# A minibinder interface with the SANTA domain of EMBRYO DEFECTIVE 1674

The target is the SANTA domain of Protein EMBRYO DEFECTIVE 1674 from Arabidopsis thaliana.

Target sequence: VTLSDWWLTKKGKDLCIKGFESNGASGVRLFSSGTISKRHESTTLEAIDGITISINGFINRSRCLENGISIEVCNRFRLGFPYDWEDY

Starting minibinder sequence: SENLSASEREQYVILVEAVKEGPEFDQIRNAYRQMSPNLRKVVMKFLFSYYKKKGELKEFKKKVLN

Modelled complex:
């Protein structure tokens, strides 16, 4: 799954990704991941259900803030997931 | 600069801001790889100057331009 204009959500310690997936004739659709369990690269994540998520572009800071994600976290993830992504 | 679109100019500004926050080199590399050829050219000029001033140009070349 490839997402653009993406942002983070958090439920307790569980970090999730939301974003928009282009779906051809249907236009774009909102996608919400399960809990992220692995970071393969800064822009390639894996959710606990085994779905691989590729993120394109910069984080959507406004949507992160709307979902209670601190500006500090938004700045660290601006270009993708850092190595220490689990510490935030 | 090159003939950048409005979208590409916005991406450039955001990248410059992000780089000043101290991202990891693989974050820069992966963002750079997603950019259009014209944007990559302009961004590379900024990155060379930035990391040269920080004394990190050698490490930047090694980890981002491989």
């Amino acid at each position: 799954v490839t997402l653009s204009d993406w942002w983070l959500t958090k439920k307790g310690k569980d970090l999730c990704i939301k974003g928009f997936e282009s779906n051809g004739a249907s236009g774009v659709r909102l996608f919400s991941s399960g809990t992220i369990s692995k970071r393969h690269e800064s822009t390639t994540l894996e959710a606990i259900d085994g779905i691989t998520i590729s993120i394109n572009g910069f984080i959507n800071r406004s949507r992160c803030l709307e979902n209670g994600i601190s500006i500090e976290v938004c700045n660290r993830f601006r270009l993708g997931f850092p190595y220490d992504w689990e510490d935030y | 600069s090159e003939n950048l679109s409005a979208s590409e100019r916005e991406q450039y500004v955001i990248l410059v801001e992000a780089v000043k926050e101290g991202p990891e080199f693989d974050q820069i590399r992966n963002a750079y790889r997603q950019m259009s050829p014209n944007l990559r050219k302009v961004v590379m000029k900024f990155l060379f100057s930035y990391y040269k001033k920080k004394g990190e140009l050698k490490e930047f070349k090694k980890k981002v331009l491989n």

Every structure and every judgment of binding here comes from computation rather than experiment.

## Contacts around target Leu79

The first candidate carries Q27I, in the binder's second helix, and comes out far behind the starting design in the prediction. Binder Gln27 rests against target Ser42, Leu79 and Pro82 while hydrogen bonding to the backbone of Arg76 and Gly80. With isoleucine, the binder cannot be placed reliably. The likely reason is that a branched hydrocarbon has neither the reach of glutamine nor an amide to offer the target's main chain.

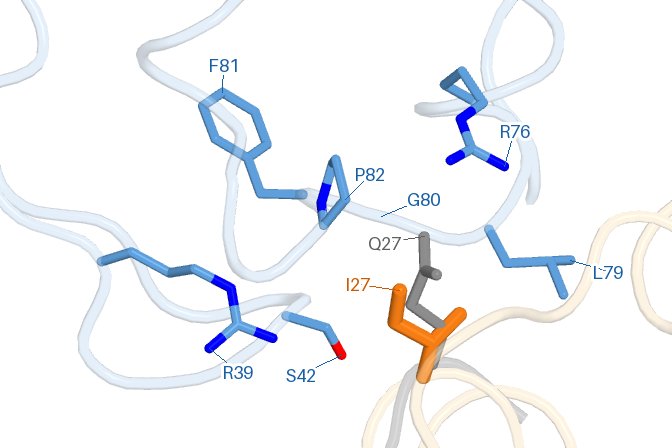
Q27I is shown with the old side chain in gray, the new one in orange and target residues, including Ser42, Arg76, Leu79, Gly80 and Pro82, in blue. The close-ups each come from a single predicted structure, whose polar contacts are dashed; the discussion ignores those that don't recur across predictions.

With A18S, in the first helix, the modelled interface improves slightly. Binder Ala18 lies against target Arg78 and Leu79, whereas serine keeps only the Leu79 contact. The side chain stays small and its hydroxyl finds no hydrogen bond to the target, so the contacts leave the gain unexplained. This candidate becomes the working design.

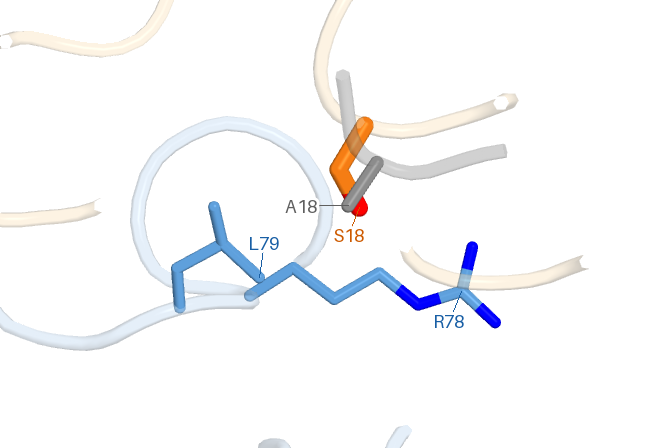
A18S is shown beside target Arg78 and Leu79.

P23A, in the loop between the first and second helices, is predicted to be beneficial. Binder Pro23 sits against target Leu79, while alanine only grazes Leu79 and Arg76. Elsewhere, binder Leu15 leaves Leu79, and binder Asp26 loses the bond from its backbone to target Ser42 and approaches the like-charged Glu41. These changes do not account for a gain, though removing the proline ring may let the loop settle more comfortably. P23A joins A18S in the working design.

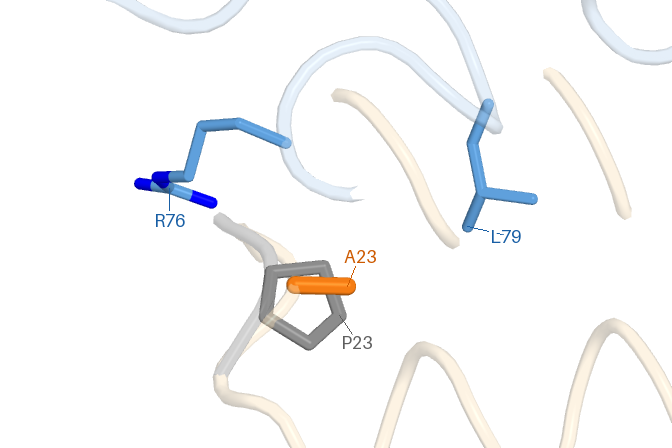
P23A is shown near target Arg76 and Leu79.

## The binder loop and its flanking helices

The modelled interface deteriorates sharply with D26V, early in the second helix. Binder Asp26 forms a salt bridge with target Arg39 and a hydrogen bond to the backbone of Ser42, although it also lies near Glu41. Valine can make neither bond, and no dependable complex emerges. The carboxylate's partnerships appear to outweigh any repulsion from the neighboring acid, and aspartate stays.

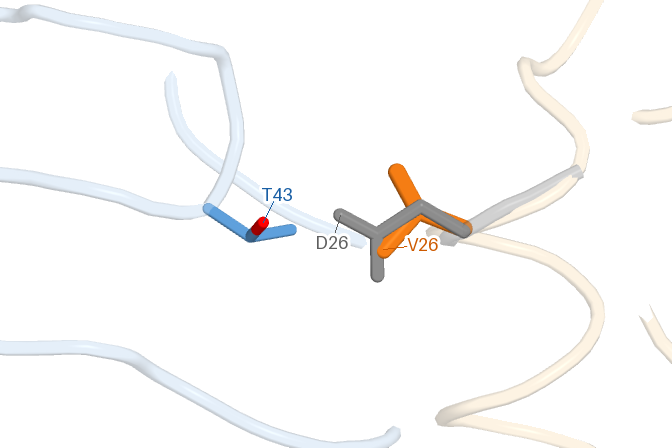
D26V is shown near target Thr43, with the old binder superimposed on the new pose.

G22V, in the loop, is predicted to be deleterious. Binder Gly22 only brushes target Arg76, whereas valine lies against it and adds a hydrogen bond from its own backbone. Binder Asp26 regains its backbone bond to target Ser42 and binder Arg29 pairs with target Glu41, but the salt bridge from binder Glu17 to target Arg78 disappears. The added contacts may come at the price of a loop conformation that glycine adopts more easily.

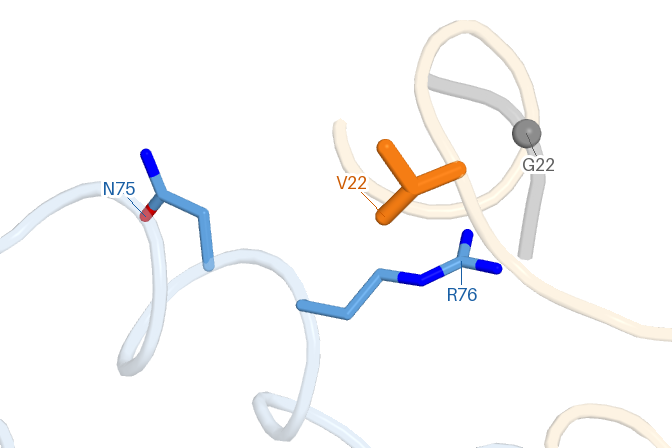
G22V is shown beside target Asn75 and Arg76.

The candidate with Q11I, in the first helix, falls far behind the working design in the prediction. Glutamine and isoleucine both lean on target Phe58, and the mutant gains a salt bridge from binder Arg29 to target Glu41 and a hydrogen bond from binder Asn30 to target Thr43. Nothing in these contacts explains the loss. An aromatic neighbor evidently does not guarantee that a more hydrophobic side chain will suit.

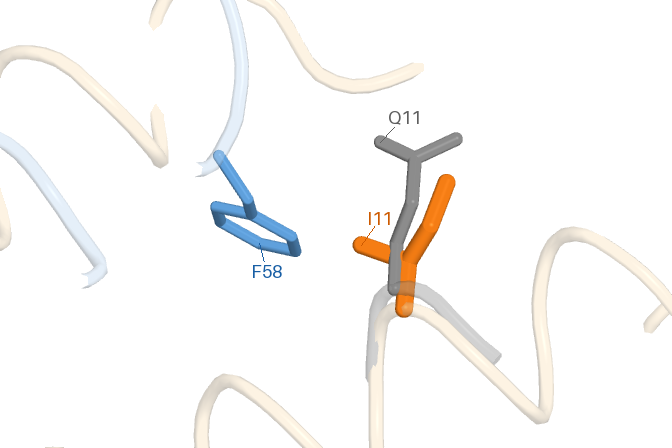
Q11I is shown next to target Phe58.

Back in the loop, A23L is predicted to be severely damaging. Binder Ala23 makes only glancing contact with target Arg76 and Leu79, and leucine leaves the binder without a convincing placement. Since alanine fares better than both proline and leucine, the position seems to favor little bulk. A light contact need not mean that there is a cavity to fill.

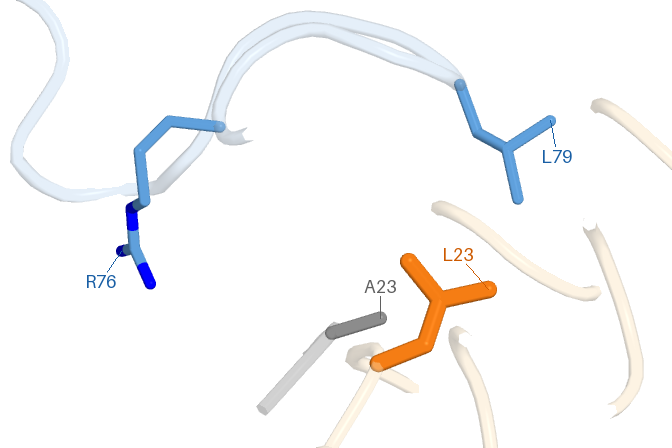
A23L is shown near target Arg76 and Leu79.

## Target Phe58 and the stretch from Arg76 to Leu79

I14A shortens a side chain on the first helix, and the modelled interface deteriorates. Binder Ile14 spans target Phe58 and Arg78, but alanine reaches only Phe58. Binder Asp26 recovers its backbone bond to target Ser42 and moves clear of Glu41, without making up the difference. Isoleucine probably matters as a nonpolar surface broad enough to meet both the aromatic ring and the arginine side chain.

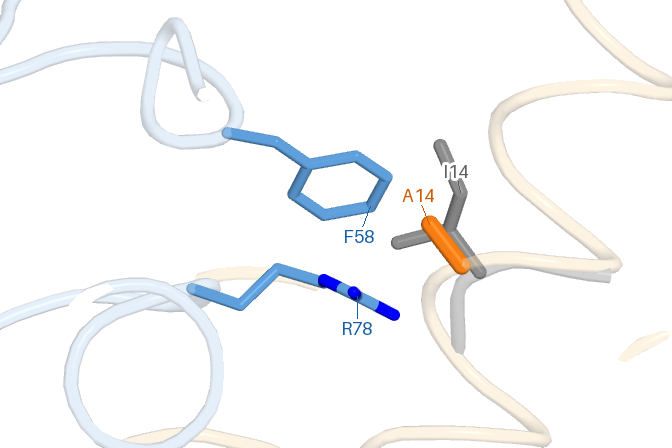
I14A is shown with target Phe58 and Arg78.

The S18W candidate comes out far behind in the prediction. Binder Ser18 fits against target Leu79, whereas tryptophan yields no trustworthy arrangement of the two proteins. Both alanine and serine are accommodated here, which suggests that the helix passes too close to the target to admit an indole ring.

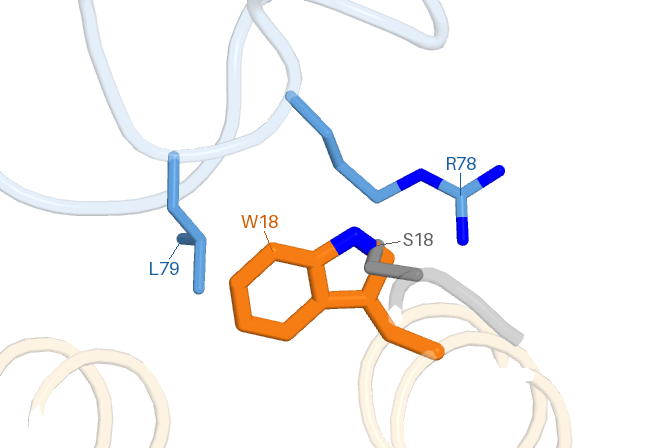
S18W is shown beside target Arg78 and Leu79.

G22F places an aromatic ring in the loop and is predicted to be deleterious. Phenylalanine settles against target Arg76, which glycine hardly reaches, but binder Glu24 loses its salt bridge to that arginine. Binder Asp26, Arg29 and Asn30 gain polar contacts with target Ser42, Glu41 and Thr43, respectively, and Asp26 moves away from Glu41. As with valine, closer contact with Arg76 accompanies a poorer result, consistent with a loop that relies on glycine's flexibility or small size.

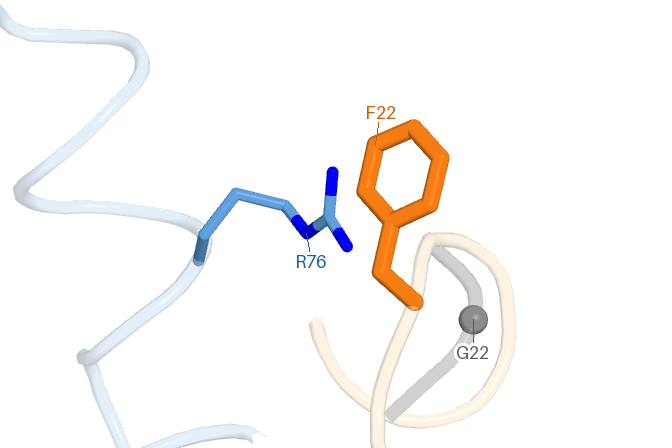
G22F is shown next to target Arg76.

With I14D, the modelled interface deteriorates greatly. Aspartate still touches target Phe58 and Arg78, as isoleucine does, and Arg78 gains a hydrogen bond from binder Ser18 and a salt bridge from binder Glu21. A plausible cost is stripping water from a carboxylate to hold it against an aromatic ring. Read alongside I14A, this suggests that losing nonpolar surface here hurts, and that substituting a negative charge hurts more.

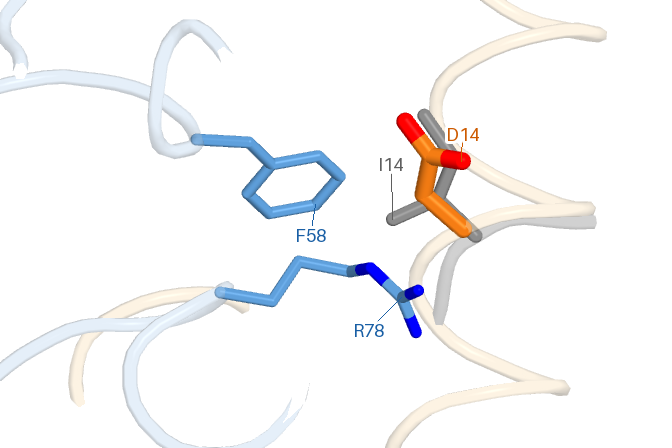
I14D is shown with target Phe58 and Arg78.

S18M is predicted to be highly damaging. Where binder Ser18 nestles against target Leu79, methionine leaves the position of the whole binder uncertain. Methionine is flexible and ordinarily a good partner for leucine, yet it fares like tryptophan. Limited space is the simplest reading of all the variants at this position, and the working design keeps serine.

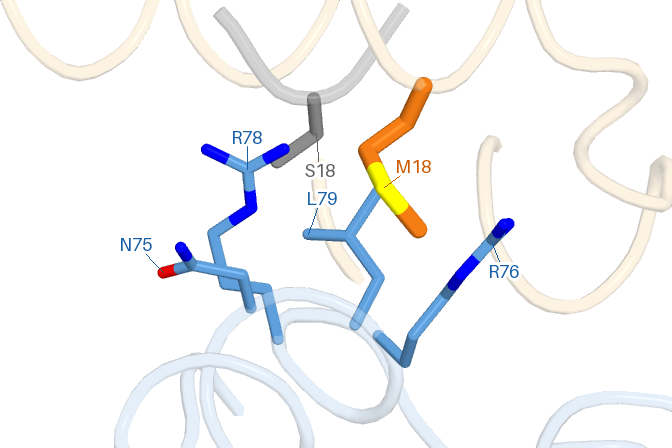
S18M is shown among target Asn75, Arg76, Arg78 and Leu79.

## Polar and charged contacts across the interface

N30Q lengthens an amide side chain on the second helix and is predicted to be advantageous. Binder Asn30 hydrogen bonds to target Glu41 and Ser42 and rests on Thr43. Glutamine keeps the Glu41 and Thr43 contacts but releases Ser42, which gains a bond to the backbone of binder Asp26. The extra methylene may let the amide engage Glu41 while the helix sits more favorably against Ser42. N30Q is carried into the working design.

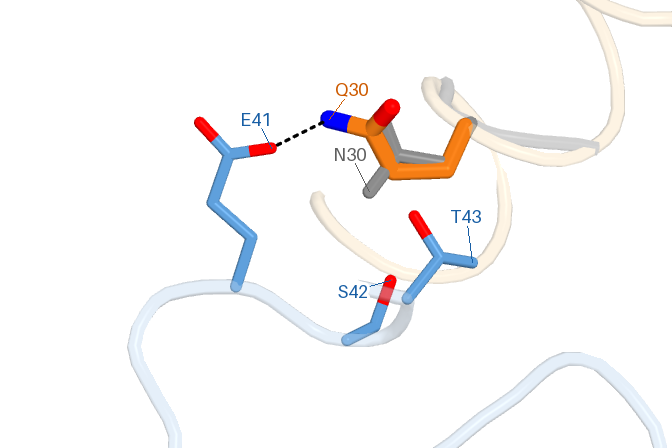
N30Q is shown with target Glu41, Ser42 and Thr43.

E21Y, at the end of the first helix, comes out behind this new working design in the prediction. Binder Glu21 scarcely meets target Asn75, whereas tyrosine lies against both Asn75 and Arg76. Binder Asp26 also gains contact with target Tyr83 and draws away from Glu41. The contacts offer no clear cause, although removing a negative charge near an arginine-rich surface could contribute.

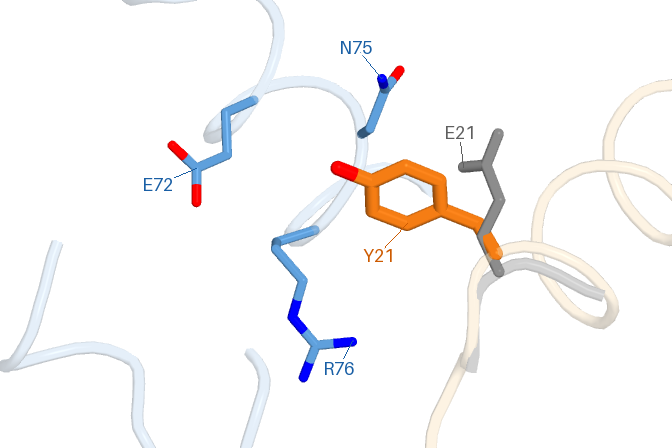
E21Y is shown near target Glu72, Asn75 and Arg76.

The mutation E17Q, in the first helix, is predicted to be roughly neutral. The salt bridge from binder Glu17 to target Arg78 gives way to a faint contact. Binder Gly22 loses the backbone bond it now makes to target Arg76, while binder Asp26 moves away from the like charge of target Glu41. The salt bridge may contribute little overall, as is common when water competes for both charges. The working design retains Glu17.

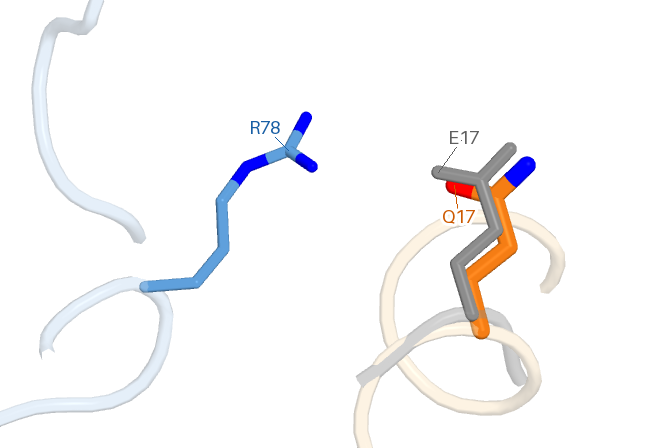
E17Q is shown beside target Arg78.

E24L, in the loop, makes the modelled interface deteriorate severely. Binder Glu24 forms salt bridges with target Arg39 and Arg76, lies against Pro82 and Tyr83, and hydrogen bonds to the Tyr83 backbone. With leucine, no reliable binding mode is found. Leucine could supply nonpolar contact but none of the polar bonds, so the carboxylate probably acts as an anchor despite the nearby target Asp84.

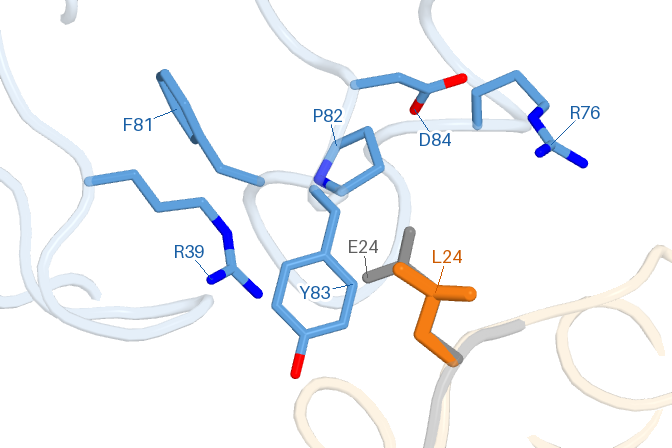
E24L is shown among target Arg39, Arg76, Pro82, Tyr83 and Asp84.

Q34H, farther along the second helix, is predicted to be deleterious. Binder Gln34 hydrogen bonds to target Asn56 and the backbone of Gly57, whereas histidine merely skims Asn56. Binder Gln27 gains a bond to target Arg76 but loses contact with Ser42, binder Gly22 loses its bond to Arg76, and binder Asp26 leaves target Glu41. The rigid imidazole apparently cannot put its polar atoms where the flexible amide does, and glutamine stays.

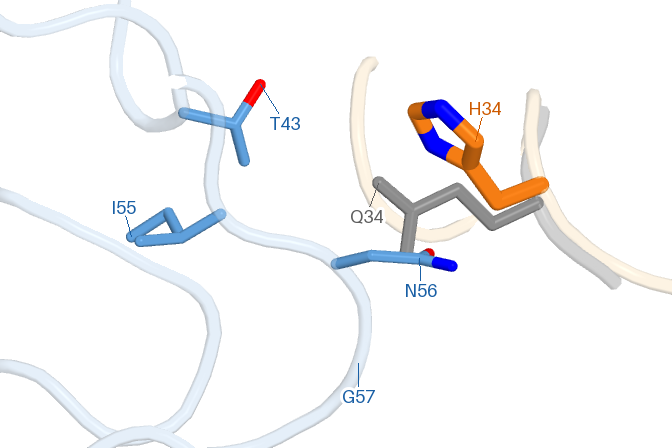
Q34H is shown with target Thr43, Ile55, Asn56 and Gly57.

## The interface as a whole

The best design combines A18S, P23A and N30Q. It comes out far ahead of the starting design in the prediction, and its interface is modelled with confidence.

Final minibinder sequence: SENLSASEREQYVILVESVKEGAEFDQIRQAYRQMSPNLRKVVMKFLFSYYKKKGELKEFKKKVLN

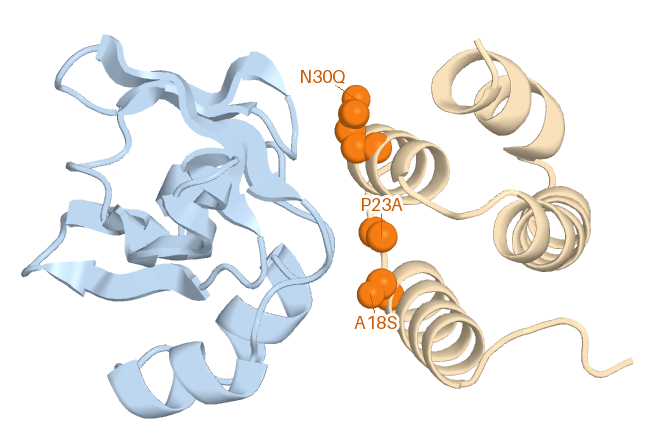
The final complex is shown with the target in pale blue, the binder in pale orange and the side chains changed by A18S, P23A and N30Q as orange spheres.

The predictions favor a binder built around a polar center. Acidic side chains at binder positions 24 and 26 meet target Arg39, with Glu24 also reaching Arg76, while binder Gln27 bonds to the target backbone on either side of Leu79. Glutamines at binder positions 30 and 34 extend this network to target Glu41, Asn56 and Gly57. Beside target Phe58, the preferred residues are a substantial nonpolar one at binder position 14 and, for unclear reasons, glutamine over isoleucine at 11. Glutamate is favored over tyrosine at binder position 21, whereas the charge at 17 appears dispensable.

Where the binder passes target Arg76 and Leu79, the predictions favor small residues: serine at 18, glycine at 22 and alanine at 23. They argue against adding bulk at those positions, against alanine or an acid at 14, and against exchanging the polar side chains at 24, 26 and 27 for hydrophobic ones.